# Shaping a nanobody interface against a bacterial helix-turn-helix protein

The target was a bacterial helix-turn-helix domain-containing protein with this sequence: MDYPIRFPDQIRQQLRALRKAKGLTQAQLGKLLGVKQVRIAEIEKDPSAVSVSQLFKLLTALDAHIVLRDARRDDAPKPDTTPKGSW

The starting binder was a nanobody (VHH) with this sequence: DVQLVESGGGLVQAGGSLGLSCAASGTDLWVYYVGWYRQAPGKQREMVATSNFFGRTDYADSAKGRFTISRDNAKNTVYLQMNSLKPEDTAVYYCNYWRLRGFFGEKSYWGQGTQVTVSS

Predicted structure:
């Protein structure tokens, strides 16, 4: 199942959704990764608290990976108001 | 201090079955990515089967359909059930426990190996 991220704010929502889909509490994910539960709570509240390297480690603990999709092929424009400069 | 104890190796006739086990002490199995690897004389160590933190398994092509990795988190033990054994499966089999250690570290533990010999 894919967890799309089109805007930076969605990172926190998708990380939480993925953790819940795996059936893990924040404490259990912390134990799996080797960090404290409070650190998981901080990341889910504010994902800017992690570097790209740390994000990859978190995704490894969740049995997930990042796919970069070229938007030109799949994302025909829809009638929405996506902010300018969204990448 | 994590220690791994492998057992179950031995001599078996082609077509037979053998079950390997790898028990861990000093840790909780559920936090590990686990696997079985093997090394035949004169060859490099190769992956046979792995099981991730959630029980998702992966197998080498040579093992698919014949071998089954499993884990019992309550007993801190990983198993490899080997069926339809062939002489080509003759090797020393190693278990491996791997985990993340925070955002910047990881740790891997290996058993001492157990010999599996399949006679024709």
């Amino acid at each position: 199942m894919d967890y799309p991220i089109r805007f930076p704010d969605q990172i926190r929502q998708q990380l939480r959704a993925l953790r819940k889909a795996k059936g893990l509490t924040q404490a259990q994910l912390g134990k799996l990764l080797g960090v404290k539960q409070v650190r998981i709570a901080e990341i889910e509240k504010d994902p800017s608290a992690v570097s790209v390297s740390q994000l990859f480690k978190l995704l490894t603990a969740l049995d997930a990976h990042i796919v970069l999709r070229d938007a030109r092929r799949d994302d025909a424009p829809k009638p929405d108001t996506t902010p300018k400069g969204s990448w | 201090d994590v220690q791994l104890v492998e057992s179950g190796g031995g001599l078996v006739q082609a077509g037979g079955s053998l079950g390997l086990s790898c028990a861990a002490s000093g840790t909780d199995l559920w936090v590990y990515y686990v696997g079985w690897y093997r090394q035949a004389p004169g060859k490099q160590r190769e992956m046979v089967a792995t099981s991730n933190f959630f029980g998702r398994t992966d197998y080498a092509d040579s093992a698919k359909g014949r071998f089954t990795i499993s884990r019992d988190n309550a007993k801190n033990t990983v198993y490899l059930q080997m069926n339809s054994l062939k002489p080509e499966d003759t090797a020393v089999y190693y278990c491996n426990y791997w985990r993340l250690r925070g955002f910047f570290g990881e740790k891997s533990y290996w058993g001492q190996g157990t010999q599996v010999t399949v006679s024709s």

Residues are numbered sequentially along each chain, without an antibody numbering scheme. All structures and outcomes were computed, and experiments might show otherwise.

The site on the target was largely helical. It combined hydrophobic residues, including L32, L33, V35, I43 and A61, with charged ones such as K22, K31, K57 and D63.

In the starting binder, CDR1 formed a salt bridge from D28 to target K31, against which binder W30 and V31 also rested. CDR2 placed F53 on target L32 and A61, while binder N52, F54 and R56 gathered around target D63. CDR3 met target L33 through L100, G102 and F103. Each design was made from, and compared with, the best one so far, called the current lead.

## CDR3 and the surface around target L33

The affinity predicted for G102->Y exceeded that of the starting binder. Glycine had offered only a main-chain hydrogen bond to target L33. Tyrosine kept it and laid its side chain against target L33, V35, R39, I43, Q54 and L58. It also hydrogen-bonded to target Q54 and made a backbone hydrogen bond with K57.

Its neighbours adjusted. Binder F103 gave up target L33, I43 and Q54 and reached R39, while binder Y33 and R101 gained hydrogen bonds to target T60 and K57, respectively. The new ring probably covered this hydrophobic patch better than F103 had, and the design became the current lead.

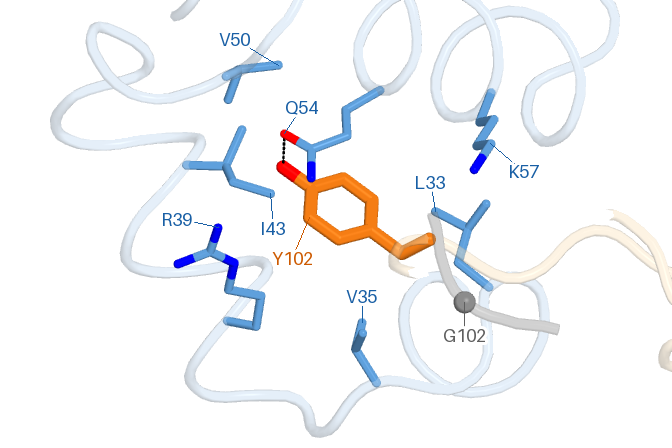
G102->Y, with the old residue in gray, the new side chain in orange, and target L33, V35, R39, I43, V50, Q54 and K57 in blue. Here and below, any dashes link polar atoms that lie close in one sampled model; the discussion ignores those that don't recur across predictions.

With Y102->F, the binder was predicted to hold the target about as well as before. Removing the hydroxyl cost the hydrogen bond to target Q54 and the contact with R39, but the remaining packing and backbone bonds survived. This suggested that the ring supplied most of the benefit. The current lead retained tyrosine.

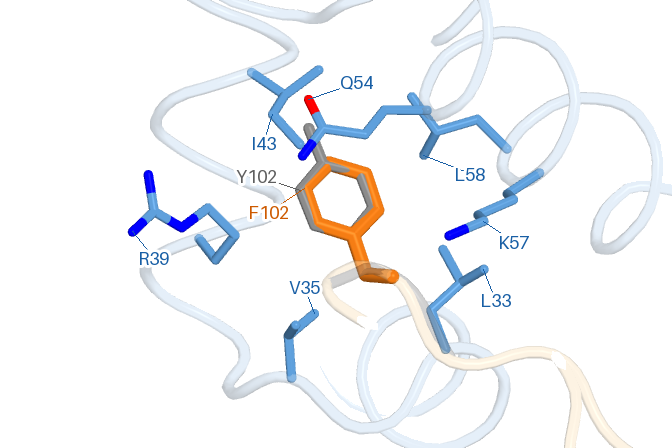
Y102->F beside target L33, V35, R39, I43 and Q54.

The combination F53->I + Y102->W + F104->Y gave a predicted gain in affinity. Binder W102 kept the backbone bonds and reached target V50, while losing the R39 contact and the hydrogen bond to Q54. In CDR2, I53 still touched target L32 but no longer A61. Binder Y104 made the same backbone hydrogen bond with target K57 as its predecessor, and binder F103 left target R39.

The larger indole may have fitted the hydrophobic patch more fully, although no mutation could be credited on its own. All three were carried forward.

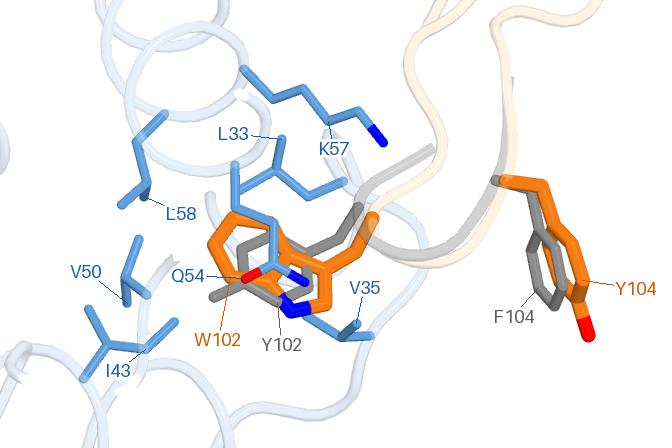
Y102->W + F104->Y with target L33, V35, I43, V50, Q54, K57 and L58.

The computed affinity conferred by W102->G fell far below that of the current lead. The variant could not be placed reliably on the target, so its contacts were unknown. Removing the indole presumably left the patch around target V35, I43 and V50 without its main partner. The starting binder had adopted a defined pose with glycine here, but its residues at 53 and 104 had differed.

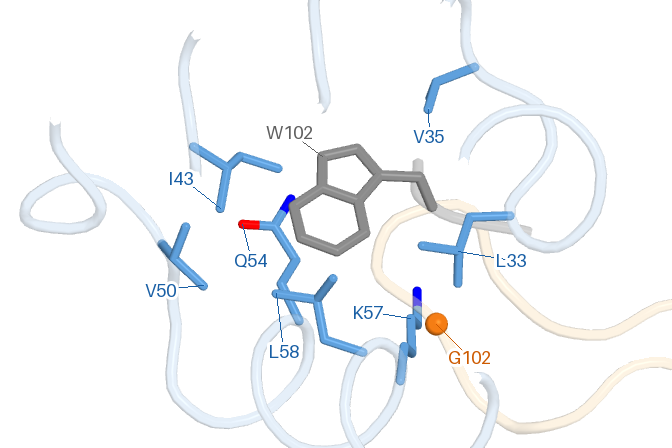
W102->G laid onto the earlier design's pose, with target L33, V35, I43, V50 and L58.

With R99->Y, the binder was expected to bind less avidly. Arginine had hydrogen-bonded to the backbone of target K31, whereas tyrosine found no lasting contact. A long, flexible donor was probably better able to reach that backbone than a rigid ring, and R99 stayed.

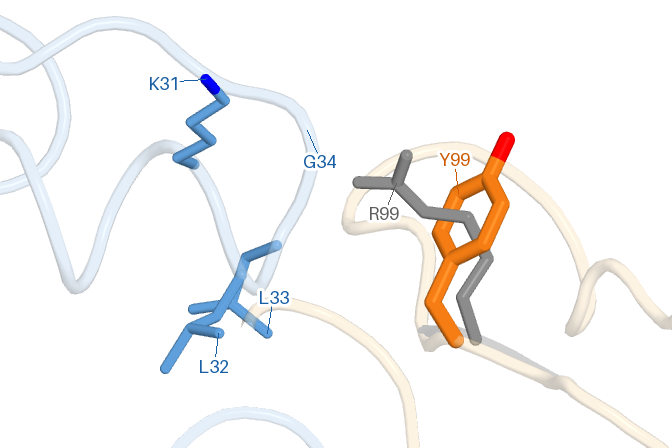
R99->Y near target K31, L32, L33 and G34.

## Binder positions 54 and 102 and their neighbours

The F54->Y variant showed a predicted affinity gain. In CDR2, phenylalanine had lain against target K22, L24, L62 and D63. Tyrosine kept K22 and D63, exchanged the leucines for target A61, and hydrogen-bonded to the A61 backbone. This partly polar surface appeared to suit a ring bearing a hydrogen-bond donor. Y54 became part of the current lead.

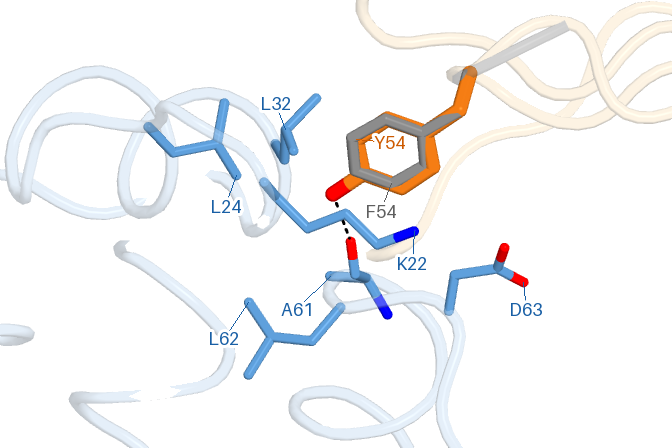
F54->Y among target K22, L24, A61, L62 and D63.

The modelled affinity of W102->L trailed that of the current lead. Leucine preserved the backbone bonds and still touched target V35 and Q54, but lost the packing against L33, I43 and V50. Binder F103 picked up target Q54 without making good the loss. Hydrophobicity alone thus seemed insufficient where a broad ring had spanned the patch.

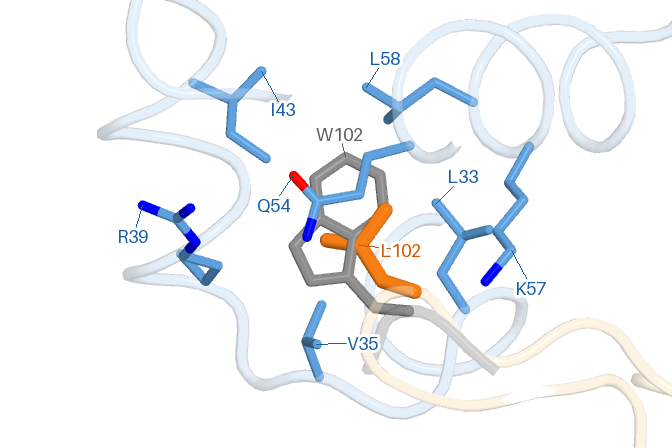
W102->L facing target L33, V35, I43, Q54 and K57.

With Y54->L, the binder was predicted to bind less tightly. Leucine contacted target K22, L24 and L62, much as phenylalanine once had, but lacked tyrosine's packing against A61 and D63 and its hydrogen bond. Returning to the target's leucines apparently did not compensate, so tyrosine remained.

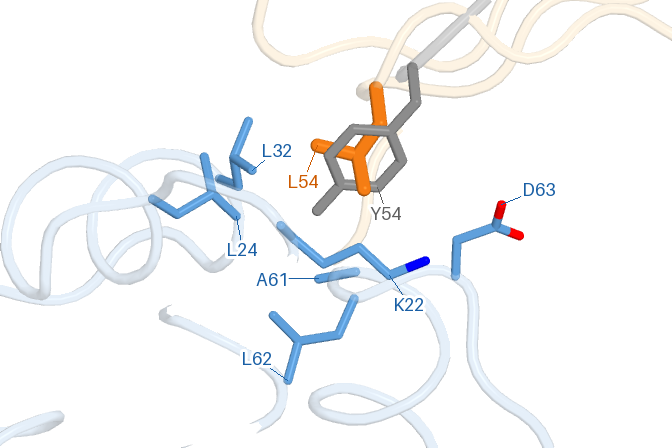
Y54->L alongside target K22, L24, A61, L62 and D63.

The CDR3 design L100->E + R101->H + W102->H brought a large predicted loss of affinity. No dependable binding arrangement emerged. In the current lead, L100 had rested on target L33, K57, T60 and A61, and binder R101 had made a backbone hydrogen bond with target K57. Burying a charge at 100 or putting a smaller, more polar ring at 102 could each have been costly, but the three effects could not be separated.

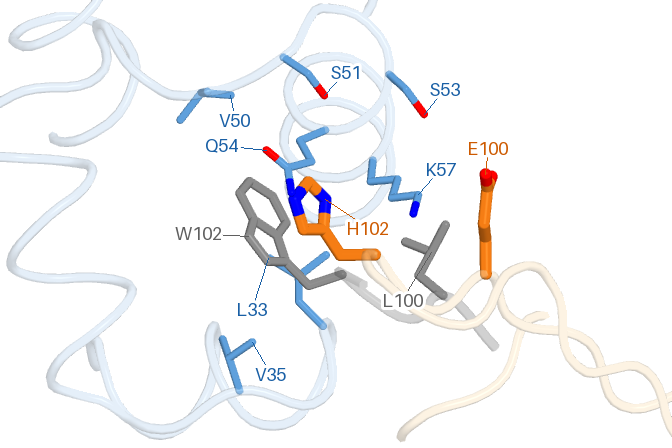
L100->E + W102->H superimposed on the earlier design's pose, with target L33, V35, V50, Q54 and K57.

The affinity computed for R101->V lay far behind that of the current lead. The backbone hydrogen bond with target K57 persisted, and the changes appeared in CDR1. Binder V31 lost target K31 and L32, and binder Y33 lost its hydrogen bond to target T60. Meanwhile, binder W30 bonded to the backbone of target Q28, and binder Y32 settled against target T60 and A61.

The local contacts did not explain the loss. Arginine may have helped to position the loops in a way that β-branched valine could not.

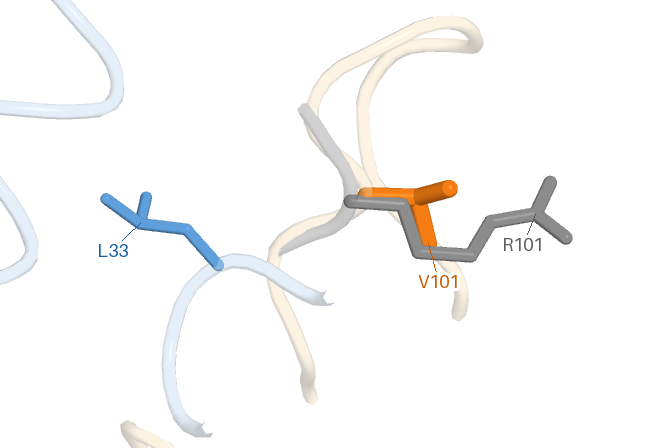
R101->V with target L33.

## CDR2 and CDR1 around target L32, A61 and D63

With Y54->N + R56->N + F103->R, the binder was expected to bind far less avidly. Its position on the target was left uncertain. The mutations removed the ring that met target A61, the charge that paired with target D63, and the phenyl group that touched target V35. Any of these might have mattered, and none of the mutations was kept.

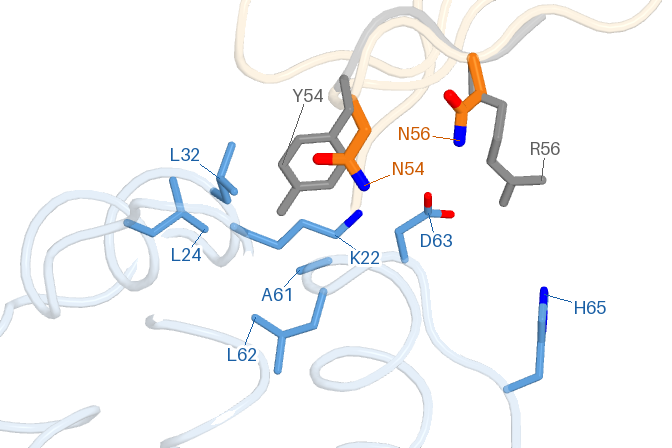
Y54->N + R56->N laid onto the earlier design's pose, near target K22, A61, D63 and H65.

The I53->D variant suffered a large loss in predicted affinity. It also lacked a reliable pose. Isoleucine, like phenylalanine before it, had covered target L32. Aspartate would have had to shed water against that nonpolar side chain, a plausible reason for the position to need a hydrophobic residue.

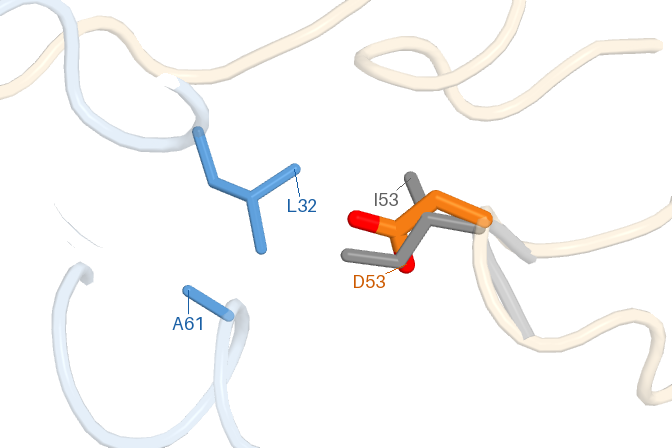
I53->D overlaid on the earlier design's pose, with target L32 and A61.

The predicted affinity conferred by Y54->Q fell short of the current lead's. Glutamine reproduced the hydrogen bond to the backbone of target A61, but not the packing against K22, A61 and D63. Together with the leucine design, this suggested that tyrosine's advantage lay in providing packing and a hydrogen bond at once.

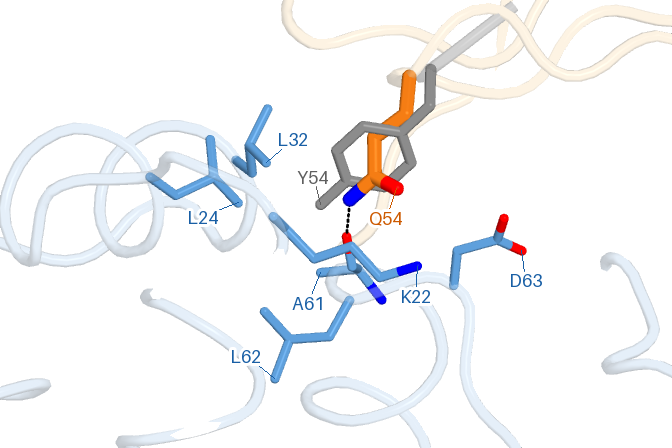
Y54->Q next to target K22, A61, L62 and D63.

With D28->G + Y33->A + N52->Y, the binder was modelled as binding much more weakly. None of the new residues held a stable contact. The salt bridge to target K31, the packing and hydrogen bond at target T60, and the hydrogen bond to target D63 all disappeared.

Binder V31 and R99 also lost their contacts, although binder W30 gained target L24 and a bond to the Q28 backbone, and binder Y32 met target T60. The replaced residues may have jointly kept the loops aligned, but their individual shares were unresolved.

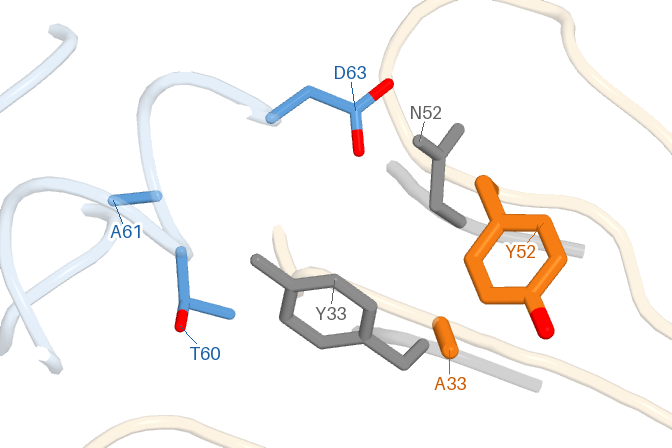
Y33->A + N52->Y with target T60, A61 and D63.

The mutation Y54->I produced a large predicted drop in affinity. Isoleucine still touched target K22 and D63 but lost both packing and hydrogen bonding at A61. Its β-branched shape may have fitted poorly, though the contacts alone did not show why the penalty was greater than for leucine or glutamine.

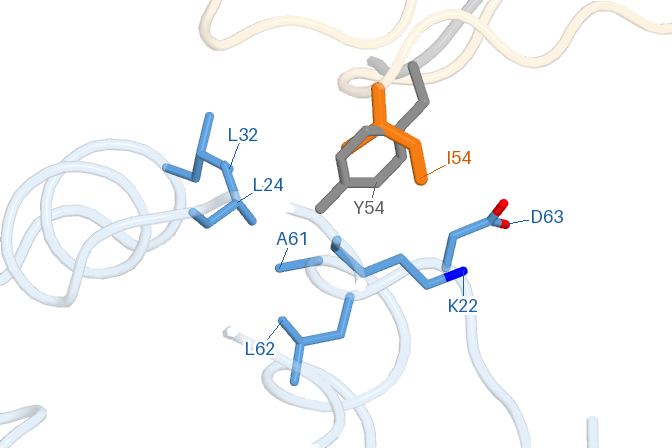
Y54->I beside target K22, L24, A61, L62 and D63.

## CDR3 at target V35 and I43

The computed affinity of W102->G, now made in the lead carrying Y54, trailed that lead's by a wide margin. As before, no trustworthy pose was found. The hydrogen bond added in CDR2 apparently could not make up for the indole's packing against target L33, V35, I43, V50 and Q54.

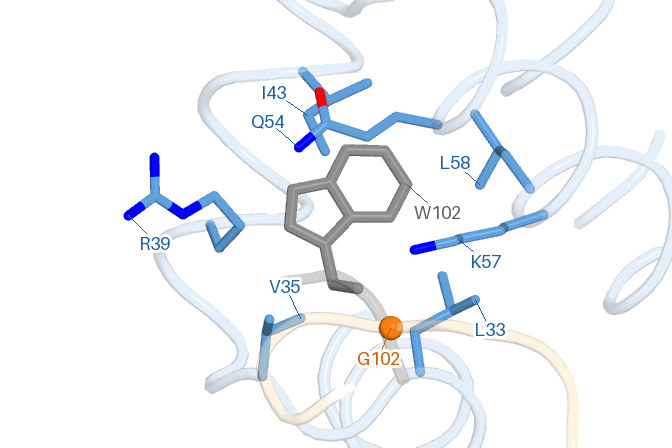
W102->G placed on the earlier design's pose, with target L33, V35, R39, I43 and Q54.

## The interface as a whole

The best design differed from the start by F53->I + F54->Y + G102->W + F104->Y. It was predicted to bind far better than the starting nanobody, with moderate confidence in the modelled interface.

Its sequence was: DVQLVESGGGLVQAGGSLGLSCAASGTDLWVYYVGWYRQAPGKQREMVATSNIYGRTDYADSAKGRFTISRDNAKNTVYLQMNSLKPEDTAVYYCNYWRLRWFYGEKSYWGQGTQVTVSS

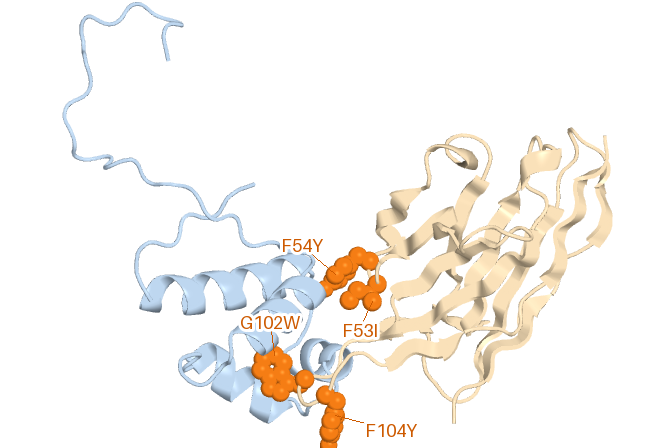
The final complex, with the target in pale blue, the binder in pale orange, and side chains that differ from the start as orange spheres.

The predictions favored two aromatic anchors on the binder. Position 102 called for a broad ring over target L33, V35 and I43. Tyrosine and phenylalanine performed alike, and tryptophan, present in the best design, outperformed leucine and especially glycine. Position 54 favored tyrosine, which both packed against the target and bonded to its A61 backbone, over phenylalanine, leucine, glutamine or isoleucine.

Around these anchors, the predictions favored a hydrophobic residue at binder position 53 and arginine at 99 and 101. Evidence from combined mutations also supported keeping binder L100 and F103 and the polar contacts of D28, Y33, N52 and R56. The changes to avoid were removing either anchor's ring, placing an acid against target L32, and stripping away the partners of target K31, T60 and D63.